# Changing a minibinder against a winged helix-turn-helix regulator

Our target is a bacterial winged helix-turn-helix transcriptional regulator.

Target sequence: MALRVVFPTKSSGAADRCAREILETVPLVMRVVRAEMRRQGALVVSVPQFRALAFVERHPGVSLAGVAEHLGVTAPTASTIVDRLVRRGLVGRVPDPEERRRVVLSLTPAGGRLFARLRARARRQVATRLEGASAADLRKVTAALAVLDRLFREEARVIG

Starting minibinder: MSEWERELRRILRRMAEVQAEAEEVFDKIDERPSPELVRRAIELEDEFDDLDVEFWRHIAHEP

Predicted starting complex, target first:
Amino acid sequence: MALRVVFPTKSSGAADRCAREILETVPLVMRVVRAEMRRQGALVVSVPQFRALAFVERHPGVSLAGVAEHLGVTAPTASTIVDRLVRRGLVGRVPDPEERRRVVLSLTPAGGRLFARLRARARRQVATRLEGASAADLRKVTAALAVLDRLFREEARVIG
Amino acid sequence: MSEWERELRRILRRMAEVQAEAEEVFDKIDERPSPELVRRAIELEDEFDDLDVEFWRHIAHEP
């Protein structure tokens, strides 16, 4: 039985209260984003399909394994999701120029145009909800989001 | 099992049911889209979003 080092918890009060606010508030913001995506109507995709599309848009040339890791699913499941996007003409498969036996993913021109329109409309809807806020409040939100970005971005997850 | 845990399991069960039906509807849309299937997919995803808000609110108030 290996000994474990146990560290006392120091974050119970303020961090816990802040975490509760995040957990209650962030889903409300994401509900607005997802509702706008549905209102665009012309493309109805499942949540995993949309997440894959968004990830490939940000990482052109990503492998299927990279998509699987991002989505938190098995490689066969990621393959099924990607196959559906390819059949819909939104994602293309191309050989990896550096590892010829590998296939990498990118958005098709149609996939890129659709995703750009959806993202722009979603951003506009969020901005509309923010129109009622003062400039000072918007600066506070932006500063808070910068803190969250620093704390939750996985910079320390550098793959060795 | 606490009342909090029992309610959490209810929320998760309903989310899984909605998600499973939505995937069936998306499969049908992939084969042959129709206005009725698209409307049903939107209804299911709307219900899922409501459950997601409820889920995170419930998690935030864990005793």

Nobody has measured binding here; every structure and outcome is a computer prediction.

## D30E, D46L, D50N and A60L

We begin with the binder's D30, D46 and D50, which form salt bridges with the target's R88, R38 and R31, respectively, and A60, which rests against the target's R20 and L23.

The binder bearing these changes is predicted to engage the target less tightly than the starting design, which we keep. It has no reliable placement. Lost charge pairing or leucine's bulk could be responsible, but we cannot separate them.

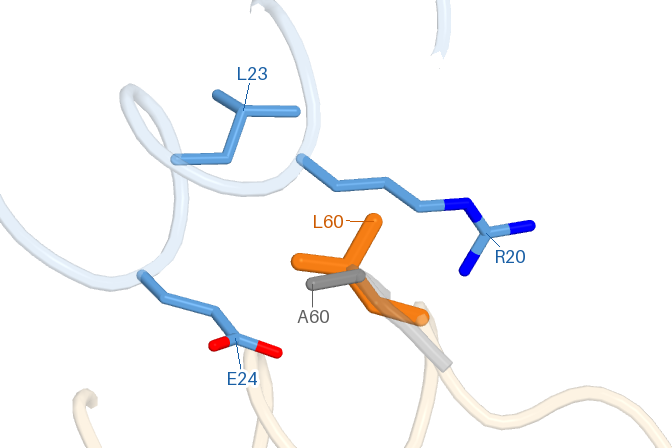
A60L near the target's R20, L23 and E24, with the old side chain gray, the new one orange and target residues blue. Throughout, dashed lines are the polar contacts of just the one model drawn; the text goes by what most predictions agree on, which may be fewer bonds.

## R9A, E23A, V38E and D50N

The binder's R9 and E23 make no lasting target contact. Its V38 touches the target's V44, and D50 pairs with the target's R31.

Together, these changes improve predicted affinity, giving us a new best design so far. Both alanines stay clear of the target, E38 meets the target's L43, and N50 hydrogen-bonds to its R31. The binder's D30 loses its salt bridge. A neutral amide apparently suffices at position 50, but no single change can take the credit.

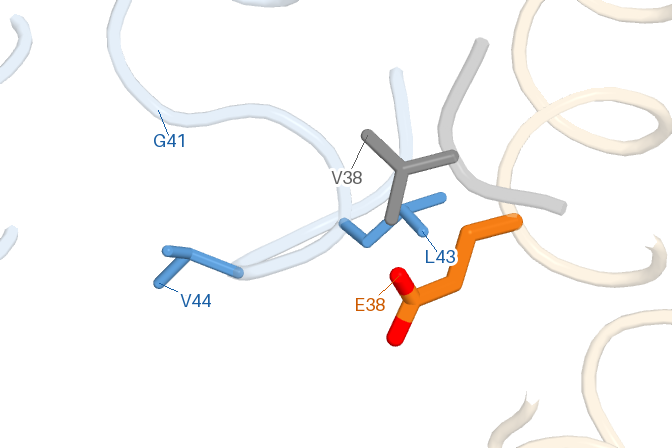
V38E beside the target's G41, L43 and V44.

## F26R, E45M, V53M and A60V

The binder's F26 now lies against the target's L43 and R84, with a backbone hydrogen bond to the latter. E45 touches the target's R38, V53 its P27, L28 and R31, and A60 its R20 and L23.

This set is a large predicted loss for binding, and we leave it behind. Its position on the target is uncertain. Trading an aromatic ring for a positive charge near arginine is one suspect among several.

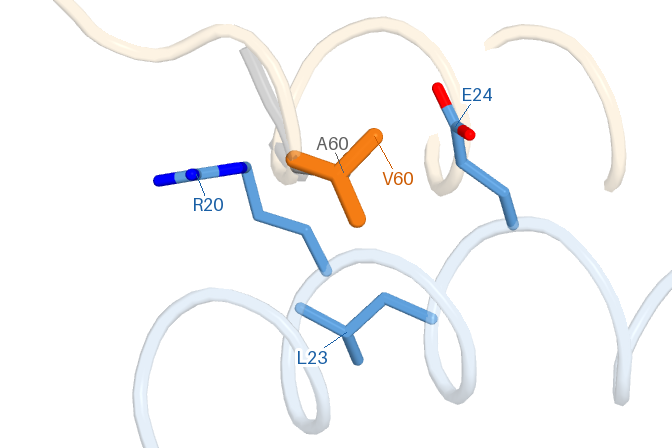
A60V near the target's R20, L23 and E24, with the variant overlaid on the earlier pose.

## A41F

Here the binder's A41 only grazes the target's L43.

In the model, A41F looks like neither a better nor a worse binder than the best design so far, so alanine stays. Yet the binder shifts: F41 meets the target's V47 and R51, and F26 reaches its P48, L71 and V73. These new contacts don't explain the unchanged outcome.

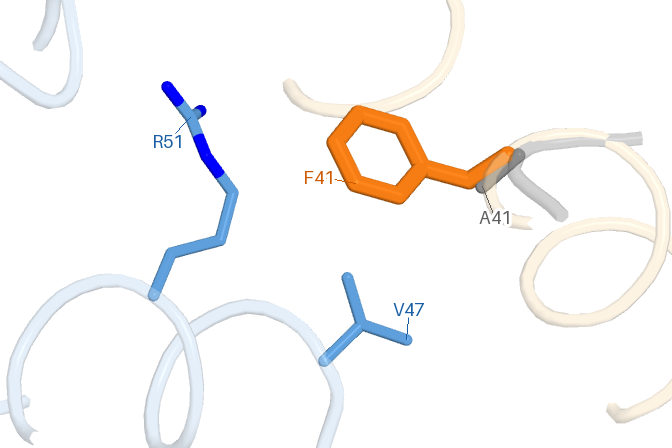
A41F by the target's V47 and R51, with the old binder overlaid on the new pose.

## I59R

The binder's I59 lightly brushes the target's L23.

With arginine there, the binder is expected to engage the target less tightly than the best design so far, and we drop the change. We get no dependable pose. Perhaps added positive charge suits this arginine-rich target poorly, or isoleucine supports the binder's own fold.

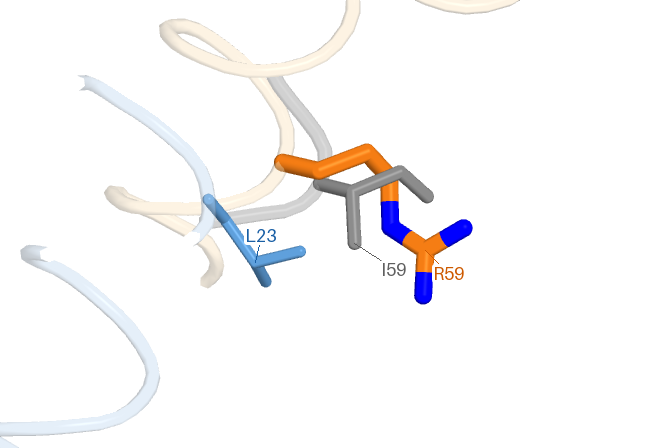
I59R near the target's L23.

## I29T, E38D, E45Q and D52N

The binder's I29 skims the target's R84, E38 touches its L43, E45 lies along its R38, and D52 forms a salt bridge with its R34.

This combination greatly weakens predicted affinity and is set aside. The model cannot place it with confidence. Neutralizing acids that face arginines may be costly, though none of these changes is isolated.

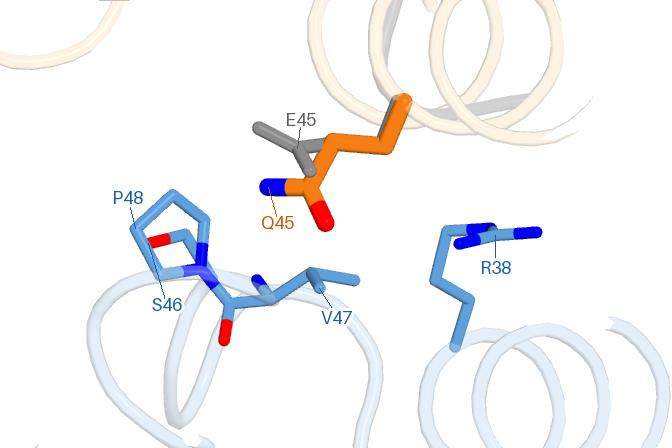
E45Q near the target's R38, S46, V47 and P48, with the variant overlaid on the earlier pose.

## D49T

Now take the binder's D49, which sits against the target's R31 and R34 and forms salt bridges with its R34 and R38.

D49T is a large computed loss for binding, so aspartate stays. No trustworthy pose emerges. Threonine is neutral and branches near the backbone, so it probably cannot hold those arginines as a carboxylate does.

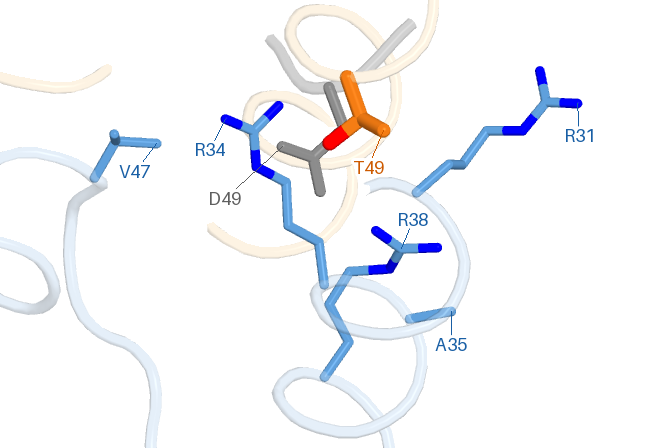
D49T among the target's R31, R34, A35, R38 and V47.

## I42A, E45M, D49A and I59D

The binder's I42 grazes the target's R38 and L43, and I59 its L23. E45 touches the target's R38, while D49 bridges its R34 and R38.

This variant looks like a far worse binder in the prediction than the best design so far, which stands. Its placement is unresolved. Losing the charge at 49 might be enough, given D49T, but the other changes may contribute.

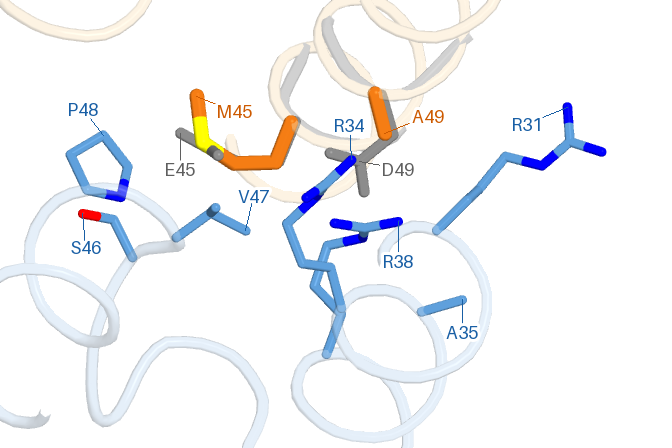
D49A and E45M near the target's R31, R34, R38 and V47, with the variant overlaid on the earlier pose.

## F26Q

We return to the binder's F26, resting against the target's L43 and R84.

The binder bearing F26Q is predicted to engage the target far less tightly than the best design so far, so we keep phenylalanine. The model finds no convincing arrangement. The broad, nonpolar ring likely provides packing that polar glutamine cannot, which would also fit the set containing F26R.

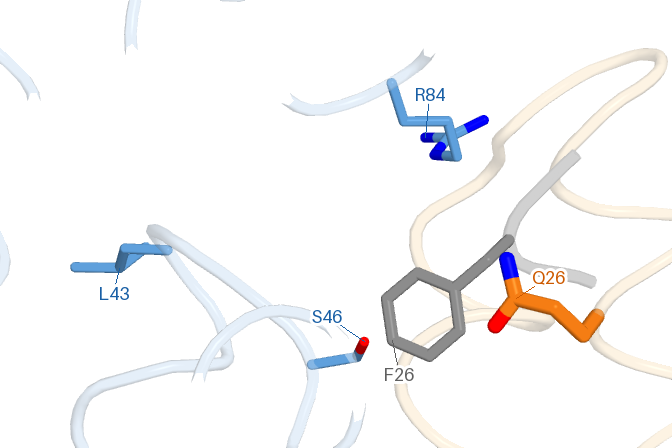
F26Q near the target's L43, S46 and R84.

## H61N

Near the binder's C-terminus, H61 leans on the target's E24 and hydrogen-bonds to it.

H61N leaves predicted affinity about as it is, and we retain histidine. Asparagine keeps the hydrogen bond to the target's E24 without the packing. That suggests a polar partner is enough here.

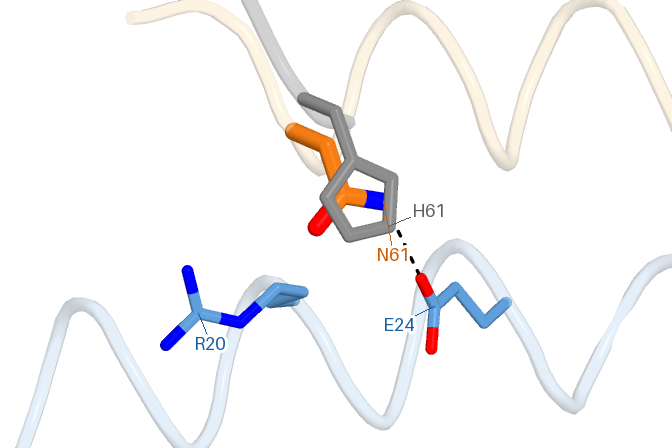
H61N beside the target's R20 and E24.

## E45W

The binder's E45 lies against the target's R38, without a salt bridge.

E45W is a predicted loss for binding and goes no further. We cannot say reliably where this variant sits. The acid may complement the positive surroundings even without direct pairing, consistent with the sets containing methionine or glutamine here. Tryptophan's bulk could also matter.

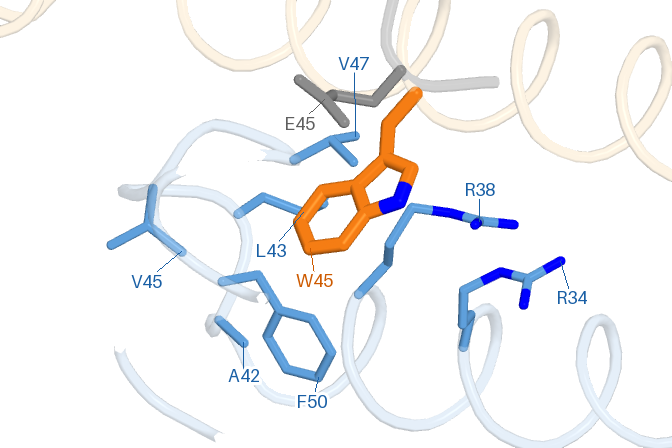
E45W near the target's R34, R38, V47 and F50.

## D49N

Back to the binder's D49 and its salt bridges with the target's R34 and R38.

As modelled, D49N looks like a far worse binder than the best design so far, and we discard it. Its pose is undetermined. Asparagine nearly matches aspartate in shape, so the missing charge is the likely cause. Compare position 50, where the same swap is part of an improved design.

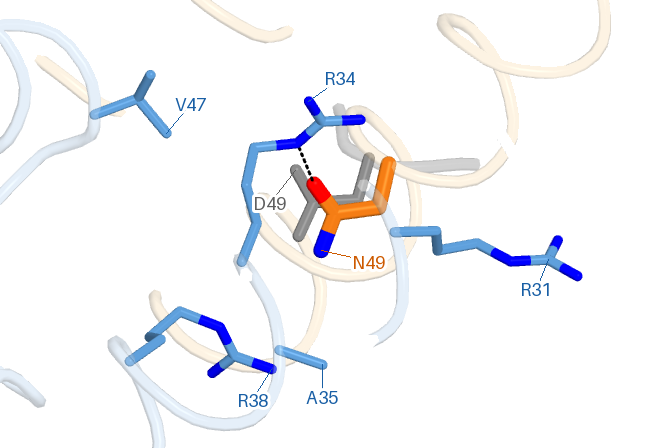
D49N among the target's R31, R34, A35, R38 and V47.

## A60R

The binder's A60 nestles against the target's R20 and L23.

The A60R binder is expected to engage the target far less tightly than the best design so far, so alanine remains. There is no credible pose to inspect. Arginine may crowd this spot and repel the target's R20. Crowding would also fit the sets containing leucine or valine here.

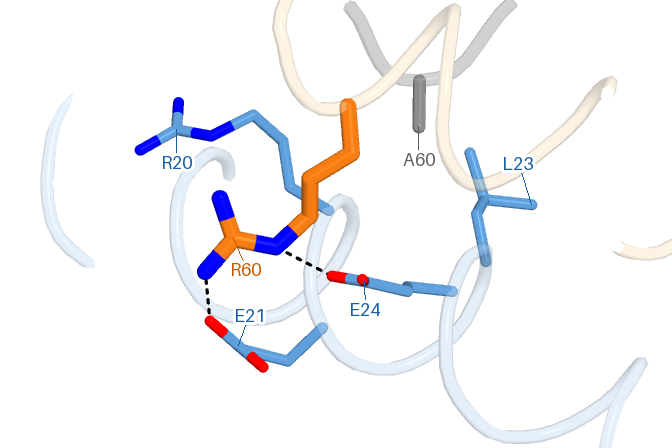
A60R near the target's R20, E21, L23 and E24.

## D27E

The binder's D27, originally paired with the target's R84, now only brushes it.

D27E greatly improves predicted affinity and becomes the best design so far. The binder shifts, and E27 lies against the target's V73 and T77 while hydrogen-bonding to the backbone of its T74. The binder's F26 gains contact with the target's V47, P48 and R51. The charge is unchanged, so the extra methylene probably lets the acid reach that loop, favoring a pose that seats the ring well.

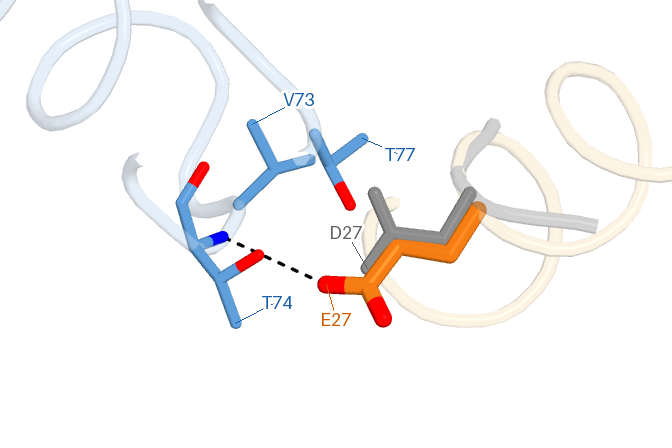
D27E by the target's V73, T74 and T77, with the old binder overlaid on the new pose.

## I29L, E45S, D49E and A60G

In this pose, the binder's I29 touches the target's P48. E45 touches the target's R38 and pairs with its R51, and D49 still bridges its R34 and R38. A60 meets the target's R20 and L23, with a backbone hydrogen bond to R20.

Together these changes are a large predicted loss for binding, and none is kept. The placement becomes uncertain. Serine removes a charge, glutamate alters the reach at 49, and glycine may loosen the helix; any could contribute.

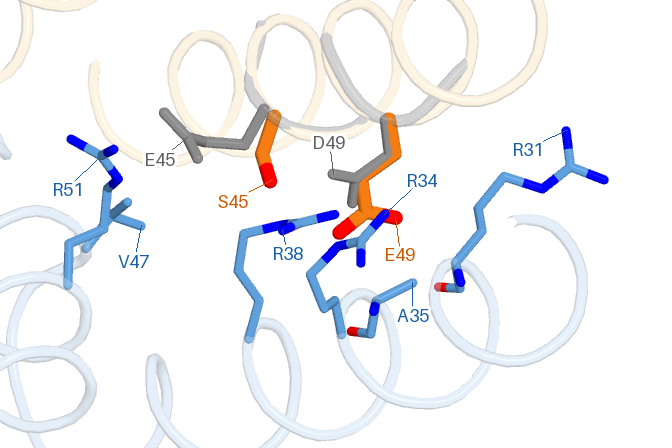
D49E and E45S near the target's R31, R34, R38 and R51, with the variant overlaid on the earlier pose.

## D30A

The binder's D30 now touches the target's T77 and T80, and holds its R84 through a salt bridge and a backbone hydrogen bond.

D30A looks like a better binder in the prediction than the best design so far, and we carry it forward. A30 meets the target's I81 and keeps the backbone bond. The salt bridge goes, as does one between the binder's D46 and the target's R39. A small, helix-friendly side chain may suit this partly nonpolar spot better than an acid.

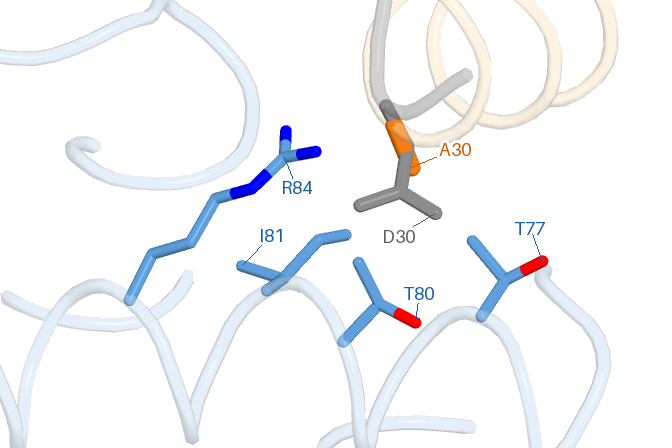
D30A beside the target's T77, T80, I81 and R84.

## What this target wants

The overall best design carries R9A, E23A, D27E, D30A, V38E and D50N. It is predicted to bind far better than the start, with a confidently modelled interface.

Final sequence: MSEWERELARILRRMAEVQAEAAEVFEKIAERPSPELERRAIELEDEFDNLDVEFWRHIAHEP

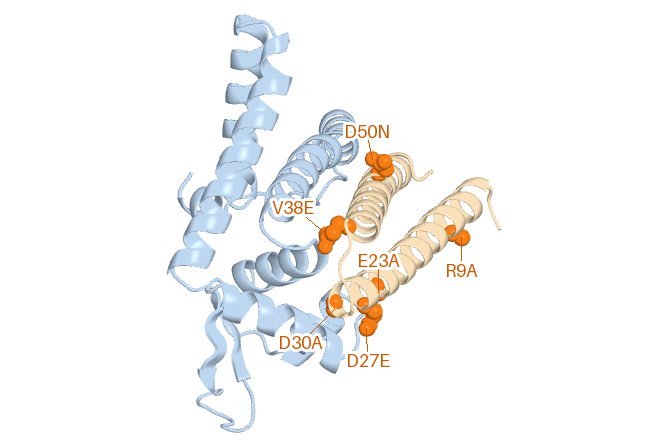
The final complex, with the target pale blue, the binder pale orange and side chains that differ from the start as orange spheres.

On the binder's first helix, the predictions favor an aromatic F26 against the target's V47, P48, R51, L71 and V73. They favor glutamate at 27, long enough to hydrogen-bond with the target's T74 and T77, and alanine at 30 against its I81.

On the second helix, they favor acids facing the target's arginines, most clearly D49 between its R34 and R38, with E45 opposite its R51. The binder's D46 and D52 add salt bridges, and V53 and W56 cover the target's nonpolar L23, P27 and L28, though none was tested alone. Position 60 seems to suit alanine, while 61 accepts histidine or asparagine.

The predictions argue against neutralizing binder position 49, making 26 polar, putting tryptophan at 45, or placing arginine at 59 or 60. And as D30A suggests, a salt bridge is not always worth keeping.